# Mutating a minibinder against FMP46

The target is the putative mitochondrial redox protein FMP46 from Eremothecium.

Target sequence: MSLLRTLQMQPRVITVFAEHANVGAASEILGALKTASGPKCKVQVSTMFPTLEQLIYMSEINRTAVAAQVPRLSELLQKPSFSEEFSSPLAQCTQDGVWRSQGGLWVDWEKRLLGADGQSVHELLGSSTMTID

Starting binder sequence: MSESSSRLSLKRLFRRLMPYFLEIFGIYHQNAKKGGKGKQKRRYREMMKQFRAARRILKRLENEQ

Computed backbone of the complex, before any changes:
């Protein structure tokens, strides 16, 4: 079995950044993902702020959506990798003013899709094939 | 053998691996941040510098599509 074929059998990863999985935007996003993502998708919830590298990649996908959820995004993108905000609990980031309260972001890393609500899940994943690739 | 075909295969492999790279690097980031050791942090920064350079190269190849 080739390495490429083995990797293609692994599920596609969608990450949801949210303070809590069962409130606010996170519950809306996760609910939409249950209907819009196929059996080949692995949905992970992160209650930690992205690393700098994740934040850069997410901003390359959809800077407008990221900037709406992450105040001071431009400043954060210029900070060193180990600045306090990166990989910090989102509850703390909310208090520090770099995460909007009860907000969330979802990201499909492979397909390079990103949004901040359940409607964006349906629009971006629902308009593309939700069937197995 | 087309150069474009080889570039497409490499780009597809990298995008397929991207979430696993980001997950692994996130674990290293958390460990280095919690450990507080300057050597671990320096190693992480160097690894990210190389990763960013590789991404930039692959993005250039993608744009030559």
């Amino acid at each position: 079995m080739s390495l490429l074929r083995t990797l293609q059998m692994q599920p596609r990863v969608i990450t949801v950044f949210a303070e809590h999985a069962n409130v606010g935007a996170a519950s809306e996003i996760l609910g939409a993902l249950k209907t819009a993502s196929g059996p080949k998708c692995k949905v992970q919830v992160s209650t930690m702020f992205p690393t700098l590298e994740q934040l850069i990649y997410m901003s390359e996908i959809n800077r407008t959506a990221v900037a709406a959820q992450v105040p001071r995004l431009s400043e954060l993108l210029q900070k060193p990798s180990f600045s306090e905000e990166f990989s910090s609990p989102l509850a703390q980031c909310t208090q520090d003013g770099v995460w909007r309260s009860q907000g969330g972001l979802w990201v499909d890393w492979e397909k390079r899709l990103l949004g901040a609500d359940g409607q964006s899940v349906h629009e971006l994943l629902g308009s593309s094939t939700m069937t197995i690739d | 053998m087309s150069e474009s075909s080889s570039r497409l295969s490499l780009k597809r492999l990298f995008r397929r691996l991207m979430p696993y790279f980001l997950e692994i690097f996130g674990i290293y980031h958390q460990n280095a941040k919690k450990g507080g050791k300057g050597k671990q942090k320096r190693r992480y920064r160097e690894m990210m510098k190389q990763f960013r350079a590789a991404r930039r190269i692959l993005k250039r190849l993608e744009n030559e599509q």

All structures here are computed, so every effect on binding is a prediction, not a measurement.

## 1. Y20E+K59N

The starting design is the first template, the running best on which mutations are made. In its first helix, Y20 lies against target Q10 and V13 and hydrogen-bonds to the P11 backbone. In its second, K59 forms a salt bridge with target E60. What does Y20E+K59N do?

The variant ranks worse, and the model cannot place it reliably. Losing the aromatic ring, the positive charge or both may be responsible.

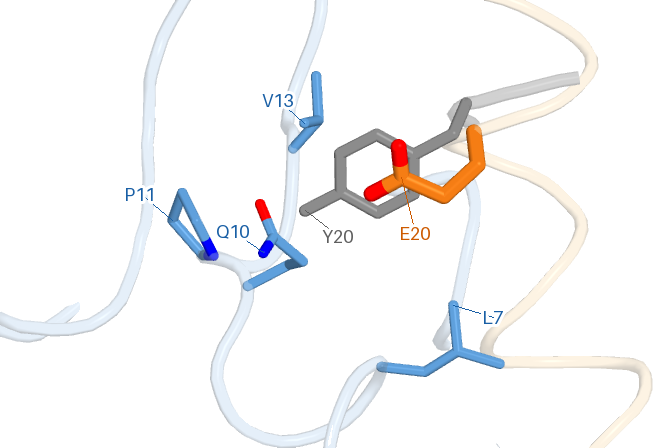
Y20E beside target L7, Q10, P11 and V13, with the old side chain gray, the new one orange and target residues blue. Only one of the repeated predictions is pictured each time, with dashes for its possible hydrogen bonds; only those that persist from model to model count as bonds in the text.

## 2. K41Y

Binder K41, in the second helix, rests against F82 in a target loop. How does tyrosine fare there?

It ranks far worse, with no dependable binding pose. Two rings might seem natural partners, but this spot may need lysine's flexibility or charge.

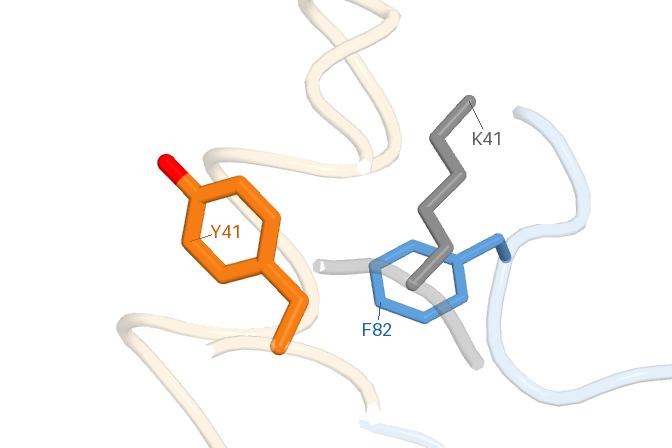
K41Y near target F82, with the variant laid onto the earlier design's pose.

## 3. R16E+L17Y+M48F

Binder R16 hydrogen-bonds to the backbone of target L7 and Q10 and pairs with E110. Both it and binder L17 touch L7, while M48 meets target E53. What follows from R16E+L17Y+M48F?

By the model, binding is much less likely, and the pose is uncertain. Glutamate cannot donate arginine's hydrogen bonds and should repel E110, though the two new rings could also contribute.

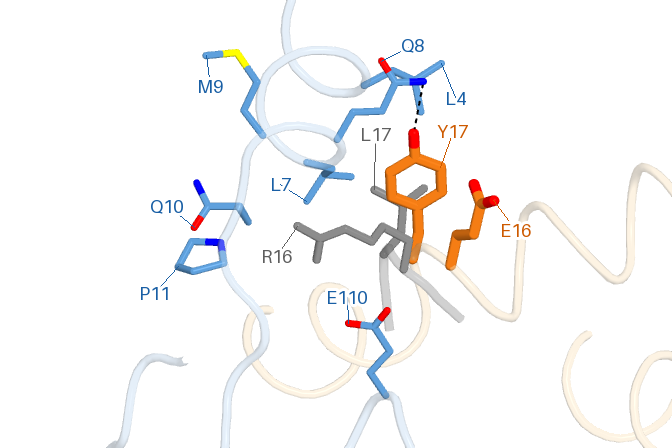
R16E and L17Y with target L4, L7, the Q8 to P11 stretch and E110.

## 4. F25L

F25, in the binder's first helix, has no lasting contact with the target. Does changing it to leucine matter?

The variant ranks better and becomes the template. L25 lies against target E53, as binder F51 now does. Binder L13 reaches target L4 and binder E62 pairs with target R112, although P19 loses target V13. The smaller side chain probably lets both helices settle more favorably on the target.

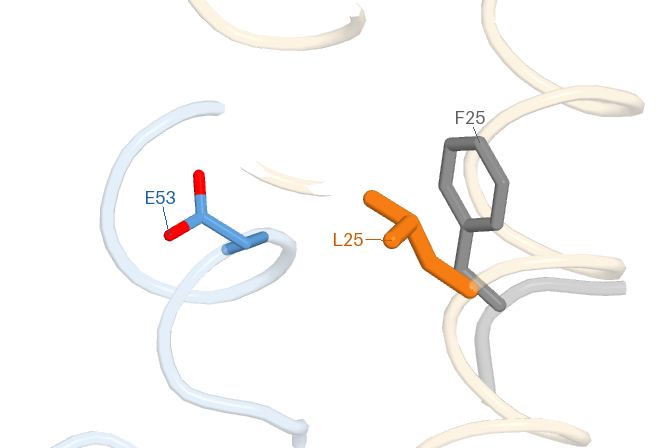
F25L beside target E53.

## 5. H29G+A54V

Binder H29 contacts target T51, F82 and F86 and hydrogen-bonds to S87 and the S81 backbone. Binder A54 makes no regular contact. How does H29G+A54V compare with the template?

It ranks far worse. G29 only grazes S81 and F82, and V54 finds no partner. Binder A32 also loses F82, and R16 loses L7. The missing histidine ring is the likely cause, but this pair does not isolate it.

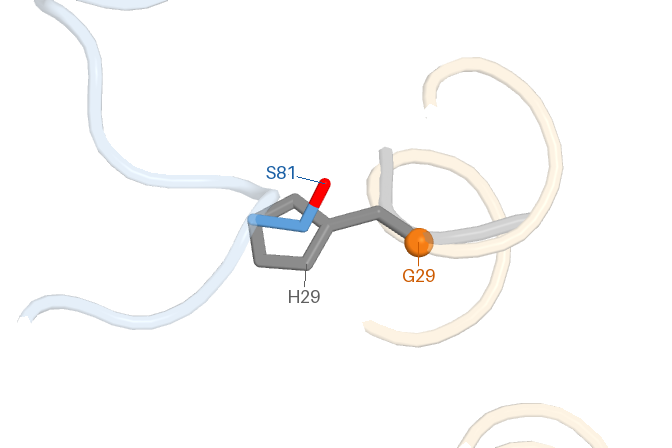
H29G near target S81, with the old binder laid onto the new pose.

## 6. R16E+M18I+L25Y

In the template, R16 engages target L7, Q8, Q10 and E110, M18 touches target Y57, and L25 touches target E53. What is the effect of R16E+M18I+L25Y?

The model finds this variant much less likely to bind. E16 puts a negative charge next to E110. I18 keeps Y57, but Y25 loses hold of E53, and binder F51 and R52 stop packing there. Charge repulsion and the return of a ring at 25 are both plausible causes.

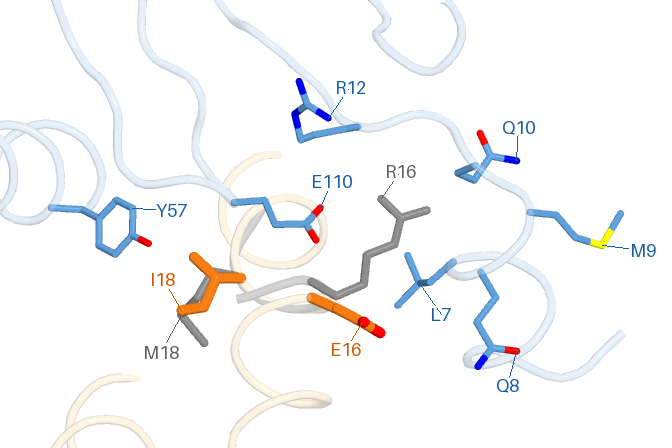
R16E and M18I with target L7, Q8, M9, Q10, R12, Y57 and E110.

## 7. H29G

Binder H29 sits against target T51 and the loop from S81 to S87. What happens with H29G alone?

It ranks far worse, so this mutation is enough to produce a drop like that of trial 5. G29 just brushes S81 and F82, and binder A32, K41 and Y44 all lose F82. Histidine seems to hold this loop against both helices, and glycine may also loosen the binder's own helix.

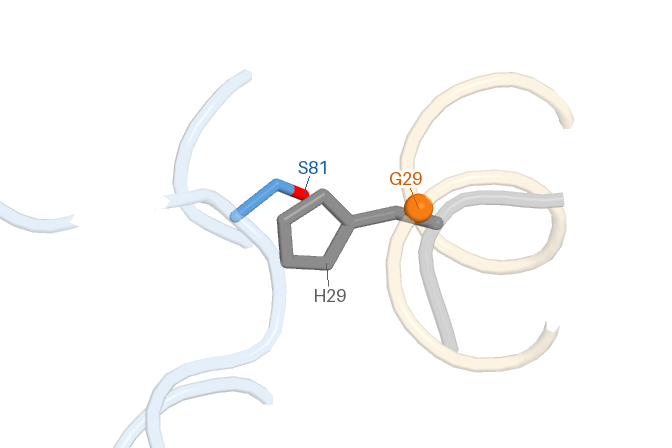
H29G alone near target S81, with the old binder laid onto the new pose.

## 8. L13M+K33R+K59R

Binder L13 touches target L4. K33 lies on target F82 and hydrogen-bonds to the E84 and F86 backbone, and K59 pairs with target E60. Where does L13M+K33R+K59R rank?

It ranks better, and all three mutations enter the template. M13 keeps L4, R33 bonds to the S83 and F86 backbone, and R59 makes only a faint contact with E60. Binder P19 and Y20 regain target V13. Arginine's broad hydrogen-bonding tip may suit the loop, but no single mutation can be credited.

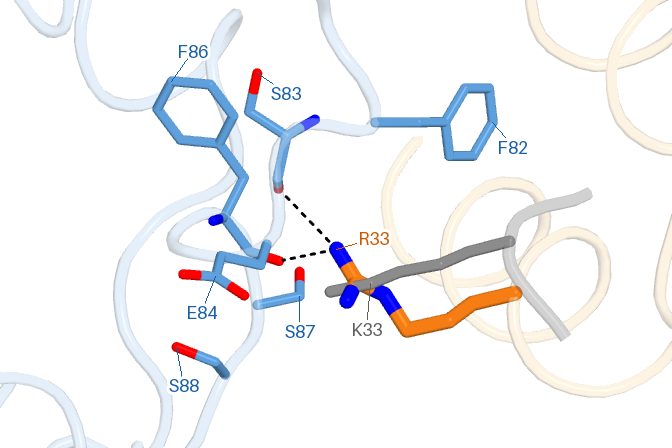
K33R with target F82, S83, E84, F86, S87 and S88.

## 9. F51K+R55M

In the binder's second helix, F51 touches target E53. R55 forms salt bridges with target E53 and E60 and lies along I56 and Y57. What comes of F51K+R55M?

Binding becomes much less likely, by the model, and no reliable pose emerges. Methionine cannot pair with the glutamates, and a lysine one turn away apparently does not compensate. Losing the F51 ring may also matter.

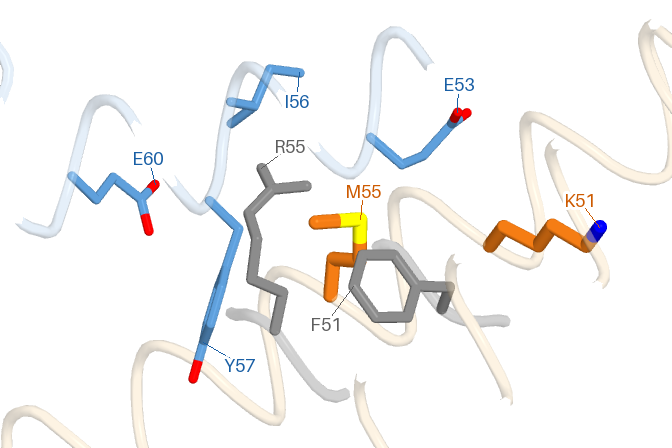
R55M and F51K with target E53, I56, Y57 and E60.

## 10. R16L+M48Y

Binder R16 bonds to the backbone of target L7, Q8 and Q10 and pairs with E110, while M48 touches target E53. How does R16L+M48Y do?

It ranks far worse, and its placement is uncertain. Leucine avoids repelling E110 but supplies neither side-chain hydrogen bonds nor charge, which suggests that arginine's polar tip matters. As in trial 3, a new ring at 48 clouds that reading.

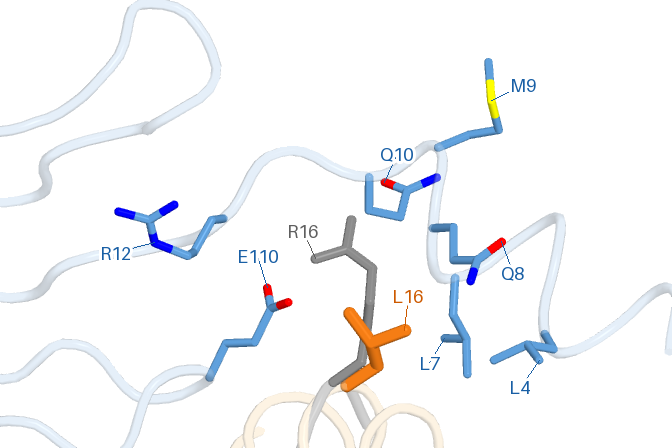
R16L with target L4, L7, Q8, M9, Q10, R12 and E110.

## 11. A32S+R33K+R45A

Binder A32 rests on target F82, R45 grazes it, and R33 bonds to the backbone of target S83 and F86. What does A32S+R33K+R45A do?

The variant ranks far worse and cannot be placed with confidence. Earlier templates held a pose with K33, so suspicion falls more on the polar serine beside F82, the shortened residue 45, or the combination.

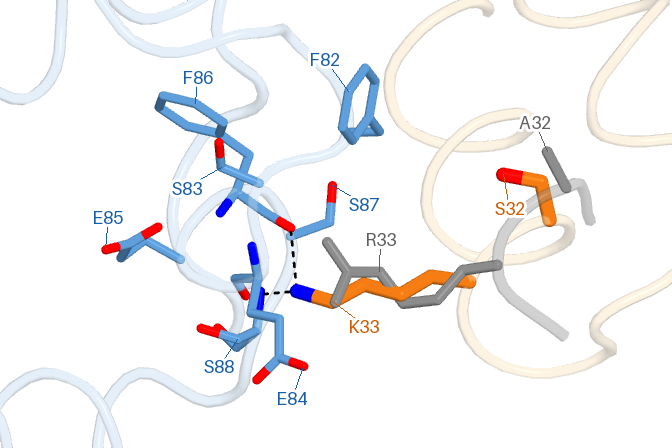
R33K and A32S with the target loop from F82 to S88.

## 12. S6R+S9M

Neither S6 nor S9, early in the binder's first helix, has a consistent target contact. Does S6R+S9M change anything?

By the model, the variant is more likely to bind, and it becomes the template. M9 reaches target L4, probably extending the nonpolar patch made by M13. R6 has no steady partner, though it could help through helix stability or overall charge.

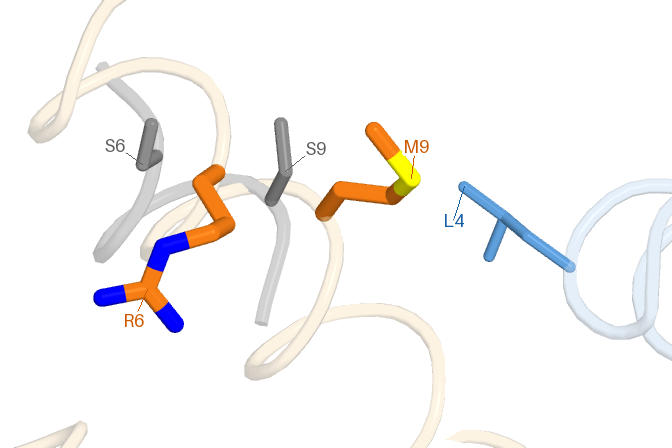
S9M and S6R with target L4.

## 13. L17A+E23V

In the current template, first-helix residues L17 and E23 have no stable contact with the target. What is the result of L17A+E23V?

It ranks far worse. A17 skims target L7 and V23 skims target Q44. Binder R15 loses target E110 and R112, while P19 and L22 gain contacts. These shifts do not clearly explain the drop, and the original residues may support the binder's own structure.

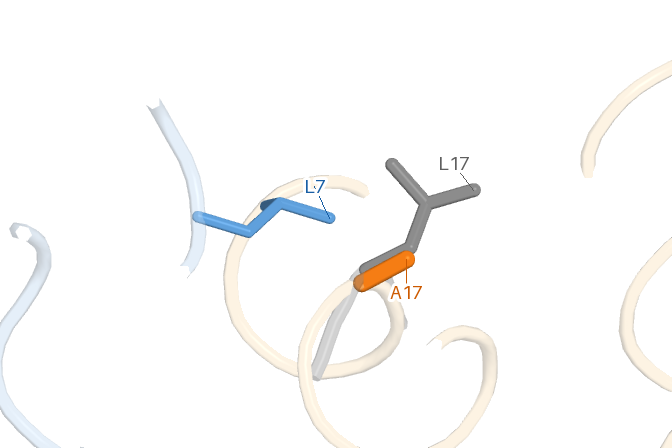
L17A near target L7.

## 14. F51Y+R52Y

Binder F51 and R52 both lie against target E53, and R52 also forms a salt bridge with it. How do two tyrosines compare?

They rank worse. Both touch E53, and binder Y44 gains a hydrogen bond to it, but the salt bridge from 52 is gone. Binder R16 also shifts from target L7 toward P11 and R12. The lost charge pairing is a reasonable suspect.

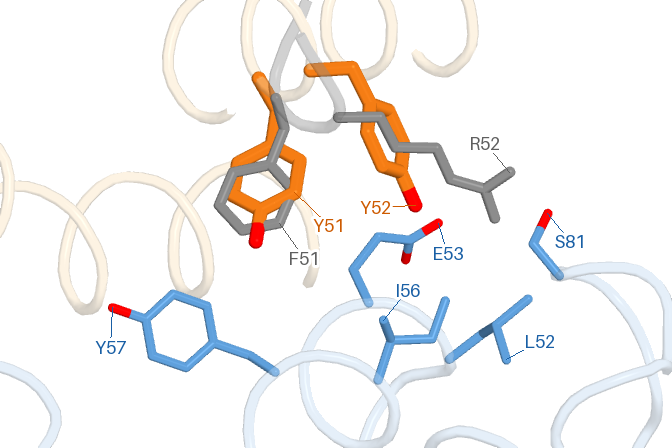
R52Y and F51Y with target L52, E53, I56, Y57 and S81.

## 15. I27E+F51Y

Binder I27, in the first helix, makes no steady target contact, and F51 touches target E53. What about I27E+F51Y?

This pair ranks far worse. E27 finds no partner and Y51 still touches E53, but binder R55 loses its salt bridge to E53 and its packing on E60. The added negative charge may disturb the binder's fold or disfavor this acidic surface. F51Y is not tested alone and may share the blame.

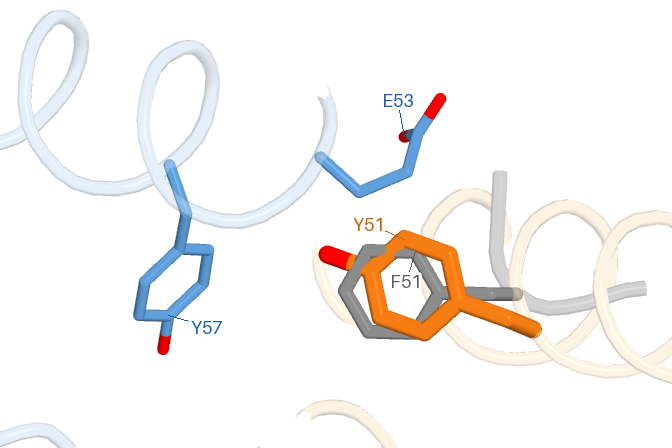
F51Y with target E53 and Y57.

## 16. P19A+H29G

Binder P19 sits against target V13 and W109. H29 touches target F82 and F86 and bonds to the S81 backbone. What does P19A+H29G give?

The model rates it much less likely to bind. A19 keeps W109 and trades V13 for E110, while G29 only brushes target T51 and S87. Given trial 7, H29G could account for the drop, leaving the effect of P19A unknown.

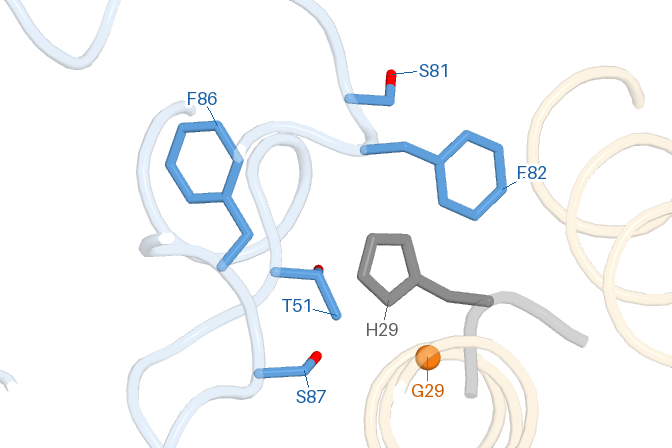
H29G with target T51, S81, F82, F86 and S87.

## 17. L17A+M18Q

Binder L17 has no regular target contact, while M18 lies against target Y57. How does L17A+M18Q fare?

It ranks far worse. A17 grazes target L7, Q18 hardly reaches Y57, and binder Y20 loses target V13. Polar glutamine probably covers the Y57 ring less well than methionine, though L17A, shared with trial 13, could also be responsible.

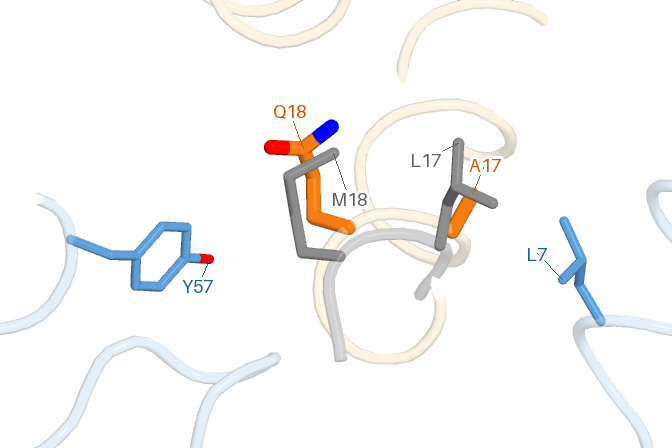
M18Q and L17A with target L7 and Y57.

## The best design and what FMP46 favors

The best design is the template from trial 12, carrying S6R+S9M+L13M+F25L+K33R+K59R. It ranks far better than the start, and its predicted interface is confident.

Final binder sequence: MSESSRRLMLKRMFRRLMPYFLEILGIYHQNARKGGKGKQKRRYREMMKQFRAARRILRRLENEQ

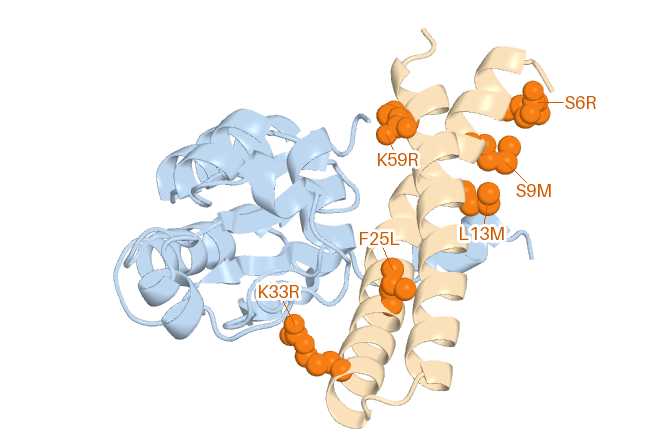
The final complex, with the target pale blue, the binder pale orange and side chains that differ from the start as orange spheres.

The predictions favor positive side chains facing the target's glutamates: binder R16 at E110 and the nearby backbone, and R52, R55 and R59 along E53 and E60. At the target's F82 loop they favor H29 and K41, supported by a small A32 and a hydrogen-bond donor at 33.

Elsewhere they favor nonpolar contact: binder M9 and M13 on target L4, M18 on Y57, P19 and Y20 around V13, and leucine rather than phenylalanine at 25.

The clearest mutations to avoid are H29G and K41Y, each far worse alone. Evidence from combined mutations also argues, less firmly, against removing the arginines at 16, 52 or 55, shrinking L17, placing rings at 48, or adding glutamate at 20 or 27.